The starting design is a nanobody directed at a flavoprotein oxidoreductase from Alphaproteobacteria.

Target sequence: MPWISETANASPERPPGPSAGHGICEAEFKAAMRQVAYSVAVVTCHHDGARDGLAATSICPVSAHPPVLLVCVNGEASALPLILDGGAFAVNYLTEDQHPVARAFSSAETDSDTRFGEGAWAGLETGAPVLAGALASFDCRLENSITYGSHRLLFGRVVATTLLGDSGLLYRDRQFRRLAPAK

Starting nanobody: QVQLVESGGGLVQAGDSLRVSCAGSGFTGRIRLMGWFRQAPGKEREFVASIDSDGDINYADSVRGRFTISRDNAESMMYLQMNSLKPEDTAVYYCAALVLLSYTAGVKTAYFYWGQGTQVTVSS

Predicted starting complex, target first:
Amino acid sequence: MPWISETANASPERPPGPSAGHGICEAEFKAAMRQVAYSVAVVTCHHDGARDGLAATSICPVSAHPPVLLVCVNGEASALPLILDGGAFAVNYLTEDQHPVARAFSSAETDSDTRFGEGAWAGLETGAPVLAGALASFDCRLENSITYGSHRLLFGRVVATTLLGDSGLLYRDRQFRRLAPAK
Amino acid sequence: QVQLVESGGGLVQAGDSLRVSCAGSGFTGRIRLMGWFRQAPGKEREFVASIDSDGDINYADSVRGRFTISRDNAESMMYLQMNSLKPEDTAVYYCAALVLLSYTAGVKTAYFYWGQGTQVTVSS
């Protein structure tokens, strides 16, 4: 689910959206959203010797001055308490070759240590794990957060970056995708 | 400027051992992590092993117990000892480094560098 933190097949009861008589149903919304392609990232964190993370597509630049990213995380994601308590996270945009990393962080059945076994990780400024060889990584201090319905919106002040300049991993219609060559 | 040069690849038989090396030069910052990746024909490049500046070592599950990553005391050389090689280990092996740049200008950036690769072929 590109905008929902991936947890096992359990579907938490969602808060009601706007009145049911004034909008589309969940199935219609999901069907439409599946047509959109998203860049795939893994959001990672570290606090008190523990590390965790989640695959995510609901990431948006807020501004360049100051450099801030917005990450939308399911309130039930196992990584969320570590992010909130540690005050930091990294956003690791993945290359095409890194779809195994995306899979490892998309499954609630895999424990944290096993998830990190799919790549090489190191902290930069905050200690949040940064994926070596990622398309680009953003090491963030948590500046603010807002609860909205079933999700938590995290505003991260970017304090360090990595760059690779390769082709990014995309997600569309429940499948990993790659960019076609430029026309 | 930064160069990573692999050597030691070759053709070996299944069950043999081989050691590949990576020589790094031209670094303008501290090496945060070095690692080995591999790409078999028709497959994506995959993580093999890493060692970071804190001494933490990680291995992909497919090589754990058979491969050993190490570095020399000068920290300019990195090695991958590959024991009990299988035909499935046939790939181009790439050295890589994550380098923290010095920032007298107050900007913290890290760059990831690839080597050119060395071929390892394991025949049955």
């Amino acid at each position: 689910m590109p905008w929902i933190s991936e947890t096992a097949n359990a579907s938490p009861e969602r808060p009601p959206g706007p009145s049911a008589g004034h909008g589309i149903c969940e199935a219609e919304f999901k069907a439409a959203m599946r047509q959109v392609a998203y860049s795939v990232a893994v959001v990672t964190c570290h606090h008190d010797g523990a590390r965790d993370g989640l695959a995510a597509t609901s990431i948006c630049p807020v501004s360049a001055h100051p450099p801030v990213l917005l990450v939308c995380v399911n309130g039930e994601a196992s990584a969320l308490p570590l992010i909130l308590d540690g005050g930091a996270f990294a956003v690791n945009y993945l290359t095409e070759d890194q779809h195994p990393v995306a899979r490892a962080f998309s499954s609630a059945e895999t424990d944290s240590d096993t998830r990190f076994g799919e790549g090489a990780w190191a902290g930069l400024e905050t200690g949040a794990p940064v994926l070596a060889g990622a398309l680009a990584s953003f090491d963030c201090r948590l500046e603010n957060s807002i609860t909205y319905g079933s999700h938590r919106l995290l505003f991260g002040r970017v304090v360090a970056t990595t760059l690779l300049g390769d082709s990014g991993l995309l997600y569309r219609d429940r499948q990993f995708r790659r960019l076609a060559p430029a026309k | 400027q930064v160069q990573l040069v692999e050597s030691g690849g070759g053709l070996v038989q299944a069950g043999d051992s081989l050691r590949v090396s990576c020589a790094g030069s031209g670094f303008t910052g501290r090496i945060r992590l070095m690692g080995w990746f591999r790409q078999a024909p028709g497959k994506e490049r995959e993580f093999v092993a890493s060692i970071d500046s804190d001494g933490d070592i990680n291995y992909a599950d497919s090589v754990r117990g058979r491969f050993t990553i190490s570095r020399d005391n000068a920290e300019s050389m990195m090695y991958l000892q590959m024991n009990s090689l299988k035909p499935e280990d046939t790939a181009v092996y790439y050295c890589a480094a994550l380098v923290l740049l010095s920032y007298t200008a107050g900007v913290k950036t890290a760059y990831f560098y690839w080597g050119q690769g060395t071929q390892v072929t394991v025949s049955s």

Residues are numbered sequentially along each chain, without an antibody numbering scheme. Every structure and every effect on binding here is a computer prediction, not a measurement.

The nanobody's R32 and L33 (CDR1), F47 (framework) and S50 (CDR2) gather around target residues E118 to G123, mostly a loop rich in small side chains. In CDR3, K108 and A110 form backbone hydrogen bonds with the target strand carrying T161 and L163, while F112 rests on target A132 and G133. Framework E44 adds a salt bridge to target R178. Each step mutates the working design, the best nanobody so far.

Q: What do L33N, Y59F and A110P do together? L33 lies against target A120, W121 and A122, Y59 in CDR2 grazes target G117, and A110 touches target L124 while bonding to the strand.

A: Predicted binding is sharply reduced, and no reliable pose emerges. Proline lacks a backbone NH for strand pairing, and asparagine puts a polar group at a hydrophobic contact, so either could be responsible.

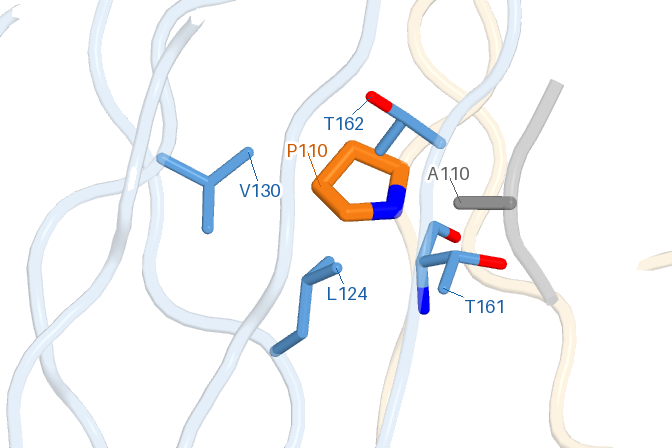
A110P, with the variant laid onto the earlier pose, showing the old side chain in gray, the new in orange, and target L124, V130, T161 and T162 in blue. Here and below, any dashes link polar atoms that lie close in one sampled model; only those that persist from model to model count as bonds in the text.

Q: What about V107G, which removes a CDR3 side chain with no consistent target contact?

A: It is predicted to be neutral and is not kept. The glycine makes no lasting contact either. Elsewhere, binder N58 gains hydrogen bonds to the backbone of target F116 and G119, and binder T109 to target T161, while R32 leaves target A122.

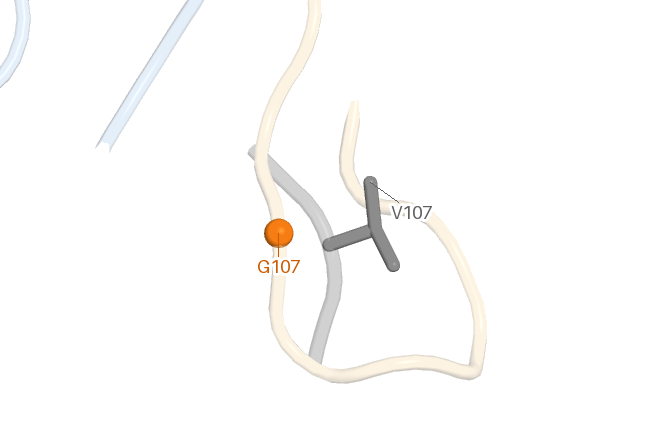
V107G, with no target residue close enough to be drawn.

Q: How does A110S fare, adding a hydroxyl where alanine meets target L124?

A: Predicted affinity falls. Serine keeps the backbone bonds to target T161 and L163 but leans on T162 instead of L124. A polar group probably suits that leucine less well than a methyl does.

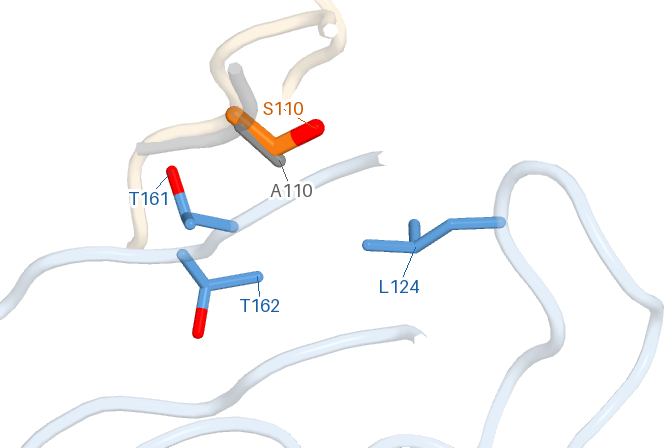
A110S beside target L124, T161 and T162.

Q: Y111 in CDR3 rests against target L163. What happens with Y111D?

A: Predicted binding is improved, and D111 enters the working design. The aspartate only brushes target L163, binder A110 loses its backbone bond to that residue, and E44 no longer rests on target H99. These contacts do not explain the gain.

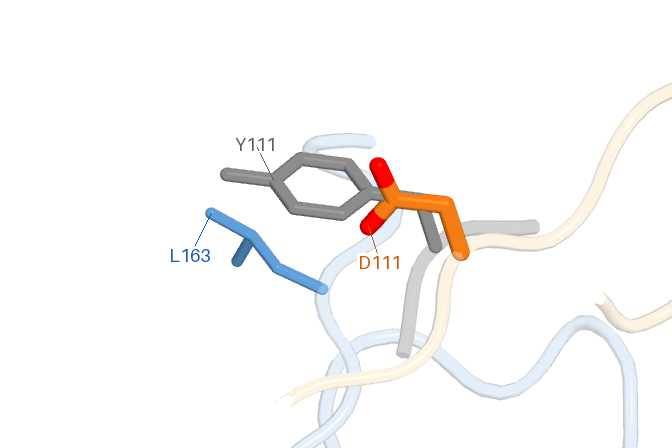
Y111D beside target L163.

Q: What comes of pairing L33Y with K108M? L33 sits on target A120 through A122, and K108 bonds to target T161 through its backbone.

A: The pair is computed to be strongly unfavorable, leaving the nanobody without a dependable placement. Tyrosine may be too bulky against the loop, though its effect cannot be separated from that of losing the lysine.

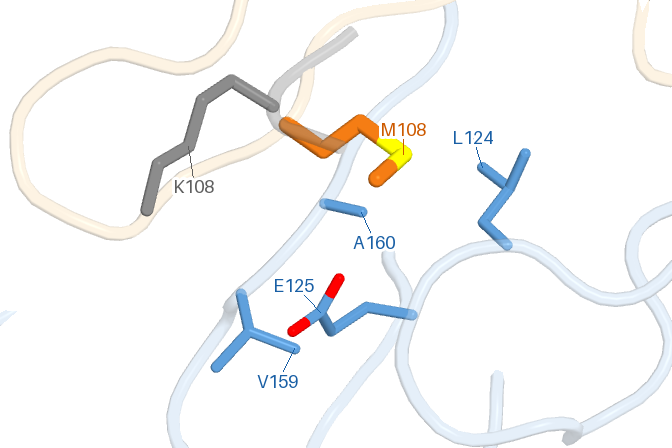
K108M near target L124, E125, V159 and A160.

Q: And K108Y alone, replacing the same lysine that bonds to target T161?

A: Predicted affinity is lower. Y108 keeps that backbone bond, adds one to target V159 and, along with binder V107, contacts target A160. The added contacts leave the decline unexplained, although losing a positive charge near target E125 might matter.

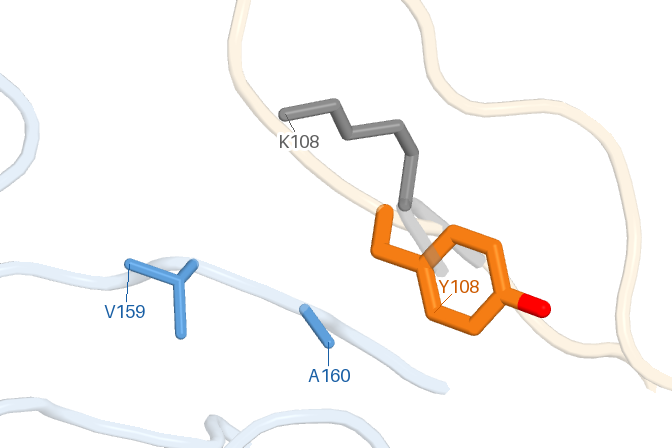
K108Y beside target V159 and A160.

Q: What if K108Y comes with Y103R and F112M, all in CDR3? Y103 has no regular partner, K108 bonds to target T161, and F112 covers target A132 and G133.

A: Predicted affinity rises, and all three mutations are carried forward. R103 forms a salt bridge with target E125, Y108 lies across target L124, E125 and A160, and M112 meets target A132 and L164. Binder N58 also gains a hydrogen bond to target R51, while A110 loses its bond to target T161. The arginine may replace the charge lost with the lysine, but the credit belongs to the combination.

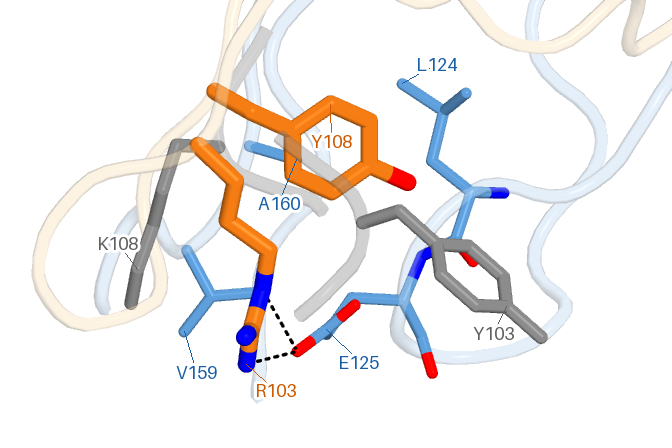
K108Y and Y103R with target L124, E125, V159 and A160.

Q: How do L33I, S50Y and L98F work out? L33 contacts target A120 through A122, S50 touches target A120, and L98 in CDR3 meets target A132.

A: They are predicted to be highly deleterious. I33 and F98 keep the same partners, and Y50 reaches target W121 and bonds to its backbone. However, binder F47 loses target A120, and N58 loses its bonds to target F116 and G119. The large tyrosine plausibly pushes its neighbors off the loop.

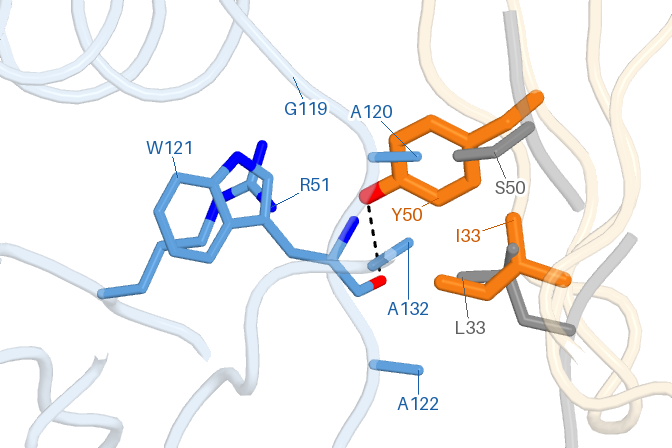
L33I and S50Y with target R51, G119, A120, W121, A122 and A132.

Q: N58 in CDR2 hydrogen-bonds to target R51 and the backbone of F116 and G119. What does N58M do?

A: Predicted affinity falls steeply. Methionine nestles against target R51, F116 and W121 but cannot reproduce the amide's hydrogen bonds. This single mutation suggests that polar bonding matters more here than hydrophobic contact.

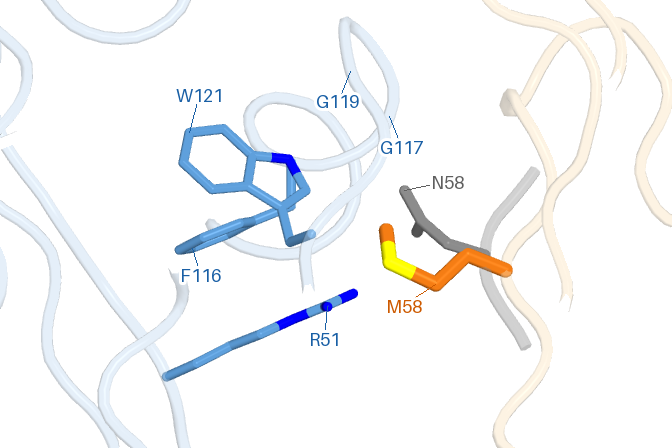
N58M among target R51, F116, G117, G119 and W121.

Q: D111 now just skims target L164. What is the effect of D111W?

A: Predicted binding is reduced. Tryptophan settles on target L163, as the original tyrosine did. Elsewhere, binder R30 gains a salt bridge with target E125, but R32 leaves target A122 and binder D61 approaches the like-charged target E118. Both aromatics have fared worse than aspartate, so covering L163 from this position appears unhelpful.

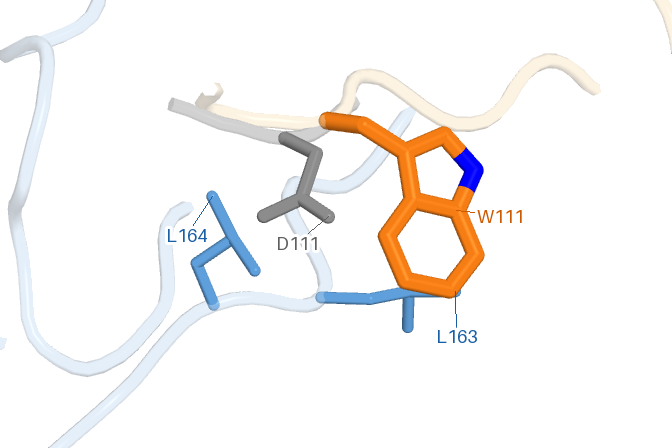
D111W beside target L163 and L164.

Q: What about G106W, Y108T and M112Y? G106 lightly contacts target E125, V159 and A160, Y108 spans target L124, E125 and A160, and M112 meets target A132 and L164.

A: The set is computed to be very unfavorable, with no trustworthy pose. Tryptophan may not fit where glycine approaches the strand, and threonine gives up a broad aromatic surface, but no mutation is isolated.

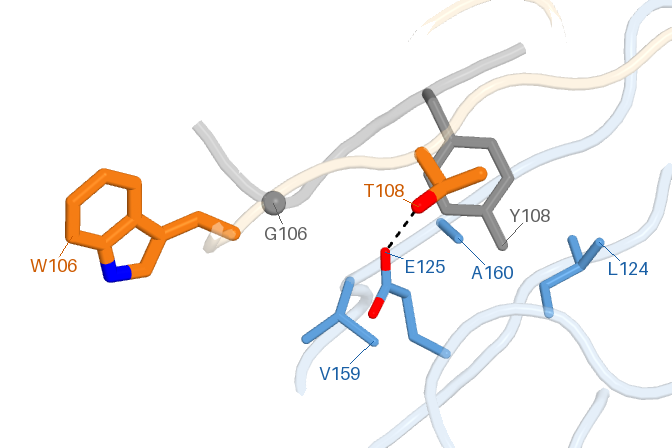
Y108T and G106W near target L124, E125, V159 and A160.

Q: How does the design respond to R32Q with N58T? R32 rests on target A122 and bonds to the G123 backbone, while N58 links target R51, F116 and G119.

A: Predicted affinity is much lower. Q32 keeps its hydrogen bond but loses target A122, and T58 makes only glancing contacts. Threonine is polar, yet probably too short to stand in for asparagine, and the loss at position 32 may contribute too.

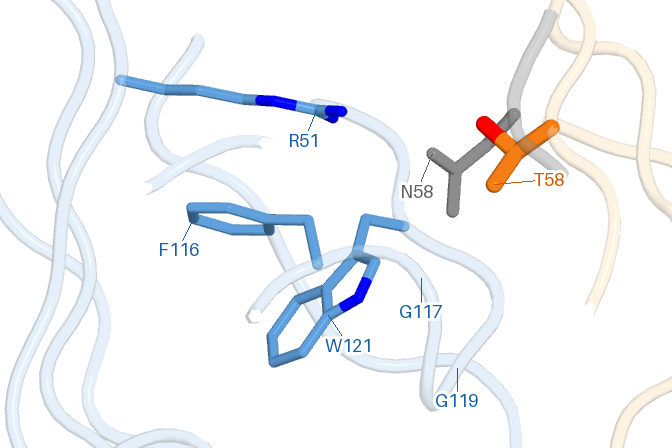
N58T with target R51, F116, G117, G119 and W121.

Q: What follows from D52K, N58K and Y108W? D52 in CDR2 grazes target A122, N58 bonds to target R51, F116 and G119, and Y108 covers target L124, E125 and A160.

A: Predicted binding is greatly reduced, and the complex has no reliable arrangement. Lysine at 58 would likely disrupt the hydrogen bonds and bring a positive charge near target R51, though the other mutations could share the blame.

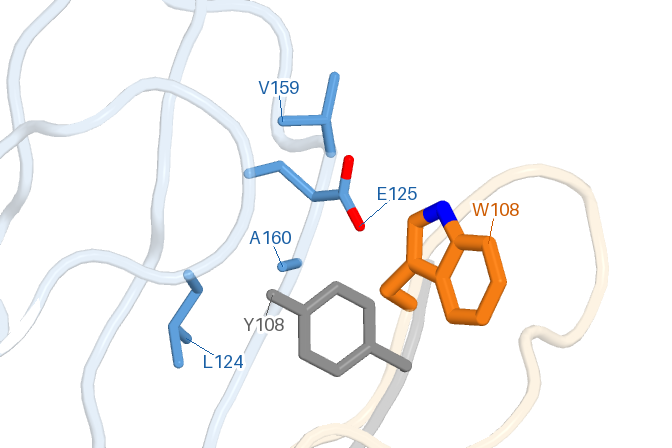
Y108W near target L124, E125, V159 and A160.

Q: And L33W with Y59A, where the leucine lies on target A120 through A122 and the tyrosine brushes target G117?

A: This pair is predicted to be severely deleterious and yields no credible pose. Tryptophan may crowd the loop. Every replacement of L33 so far has fared badly, though always alongside other mutations.

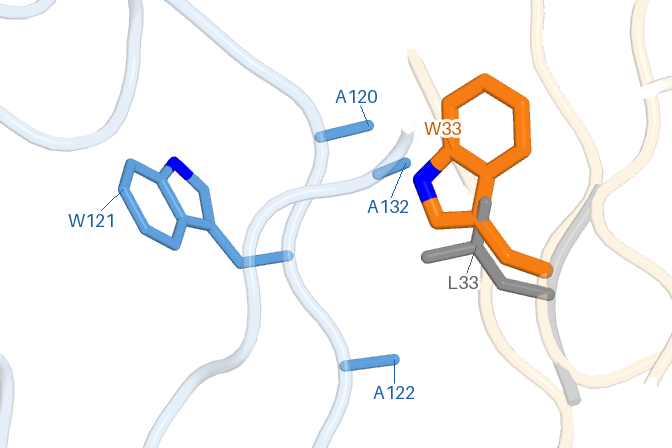
L33W with target A120, W121, A122 and A132.

Q: What does L98F do by itself, at the leucine touching target A132?

A: It is predicted to be beneficial and joins the working design. F98 still meets target A132, while contacts shift along CDR3: G106 gains a backbone bond to target T161, and Y108 now leans on target T161 and T162 rather than E125. The larger ring may seat CDR3 better against the strand. The earlier setback involving L98F therefore probably came from L33I, S50Y or their combination with it.

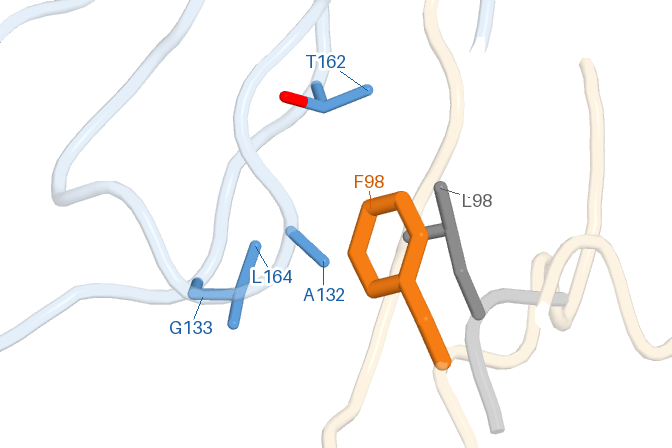
L98F with target A132, G133, T162 and L164.

Q: L100 in CDR3 has only a faint contact with target L124. How does L100Q fare?

A: It is computed to be unfavorable. Q100 finds no lasting partner, binder R103 loses its salt bridge to target E125, and R32 shifts from target A122 and G123 to L124. The leucine may help position its neighbors despite touching so little.

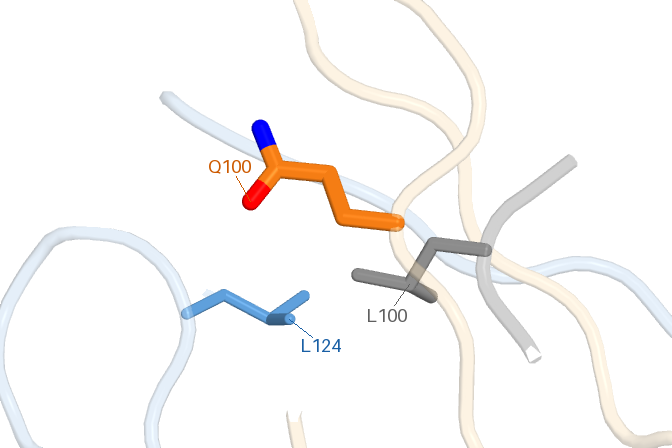
L100Q near target L124.

Q: What happens with V107G and T109I in CDR3? V107 skims target T161 and L163, and T109 only just reaches that same leucine.

A: Predicted affinity is higher, and both mutations are kept. I109 sits against target L163 and G107 grazes target T161, while Y108 gives up a hydrogen bond to target E125 and contact with A160. Isoleucine against leucine is a plausible source of the gain, especially as V107G was neutral alone, but that was in an earlier design.

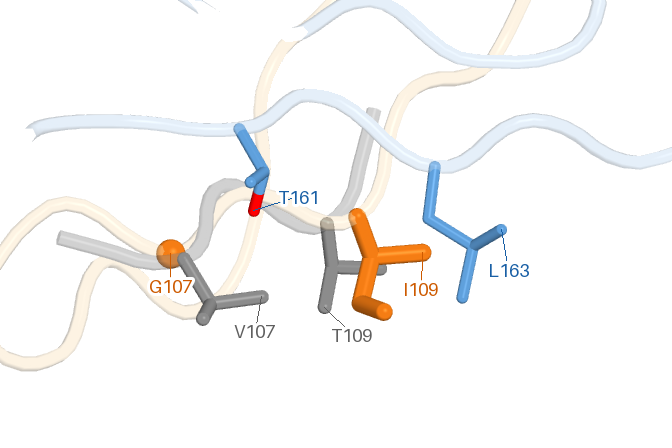
V107G and T109I beside target T161 and L163.

This working design is the best overall, with predicted binding greatly improved over the start and a confidently modelled interface. It carries L98F, Y103R, V107G, K108Y, T109I, Y111D and F112M, all in CDR3.

Final nanobody: QVQLVESGGGLVQAGDSLRVSCAGSGFTGRIRLMGWFRQAPGKEREFVASIDSDGDINYADSVRGRFTISRDNAESMMYLQMNSLKPEDTAVYYCAAFVLLSRTAGGYIADMYWGQGTQVTVSS

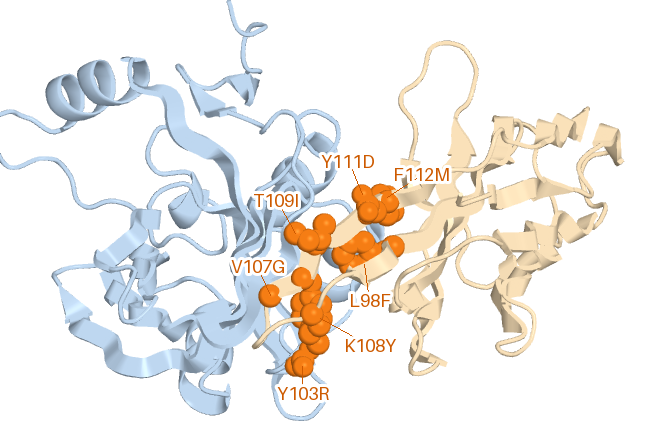
The final complex, with the target in pale blue, the binder in pale orange and side chains that differ from the start as orange spheres.

Against this target, the predictions favor holding both the loop and the strand. On the loop side, they favor binder N58, whose amide bonds to target R51, F116 and G119, with L33, F47 and a small S50 around target A120, and R32 against target A122 and G123.

Along the strand, they favor backbone bonds from binder G106, Y108 and A110 to target T161 and L163, supported by hydrophobic side chains: F98 and M112 at target A132, Y108 at target L124, and I109 at target L163. Y108 is favored only in company, having arrived with M112 and with R103, whose charge can pair with target E125. In the binder, aspartate is preferred to an aromatic at 111, and leucine to glutamine at 100. The predictions argue against replacing N58 or making A110 polar and, less certainly because these came in combinations, against changing L33, adding bulk at 50 or 106, or placing proline at 110.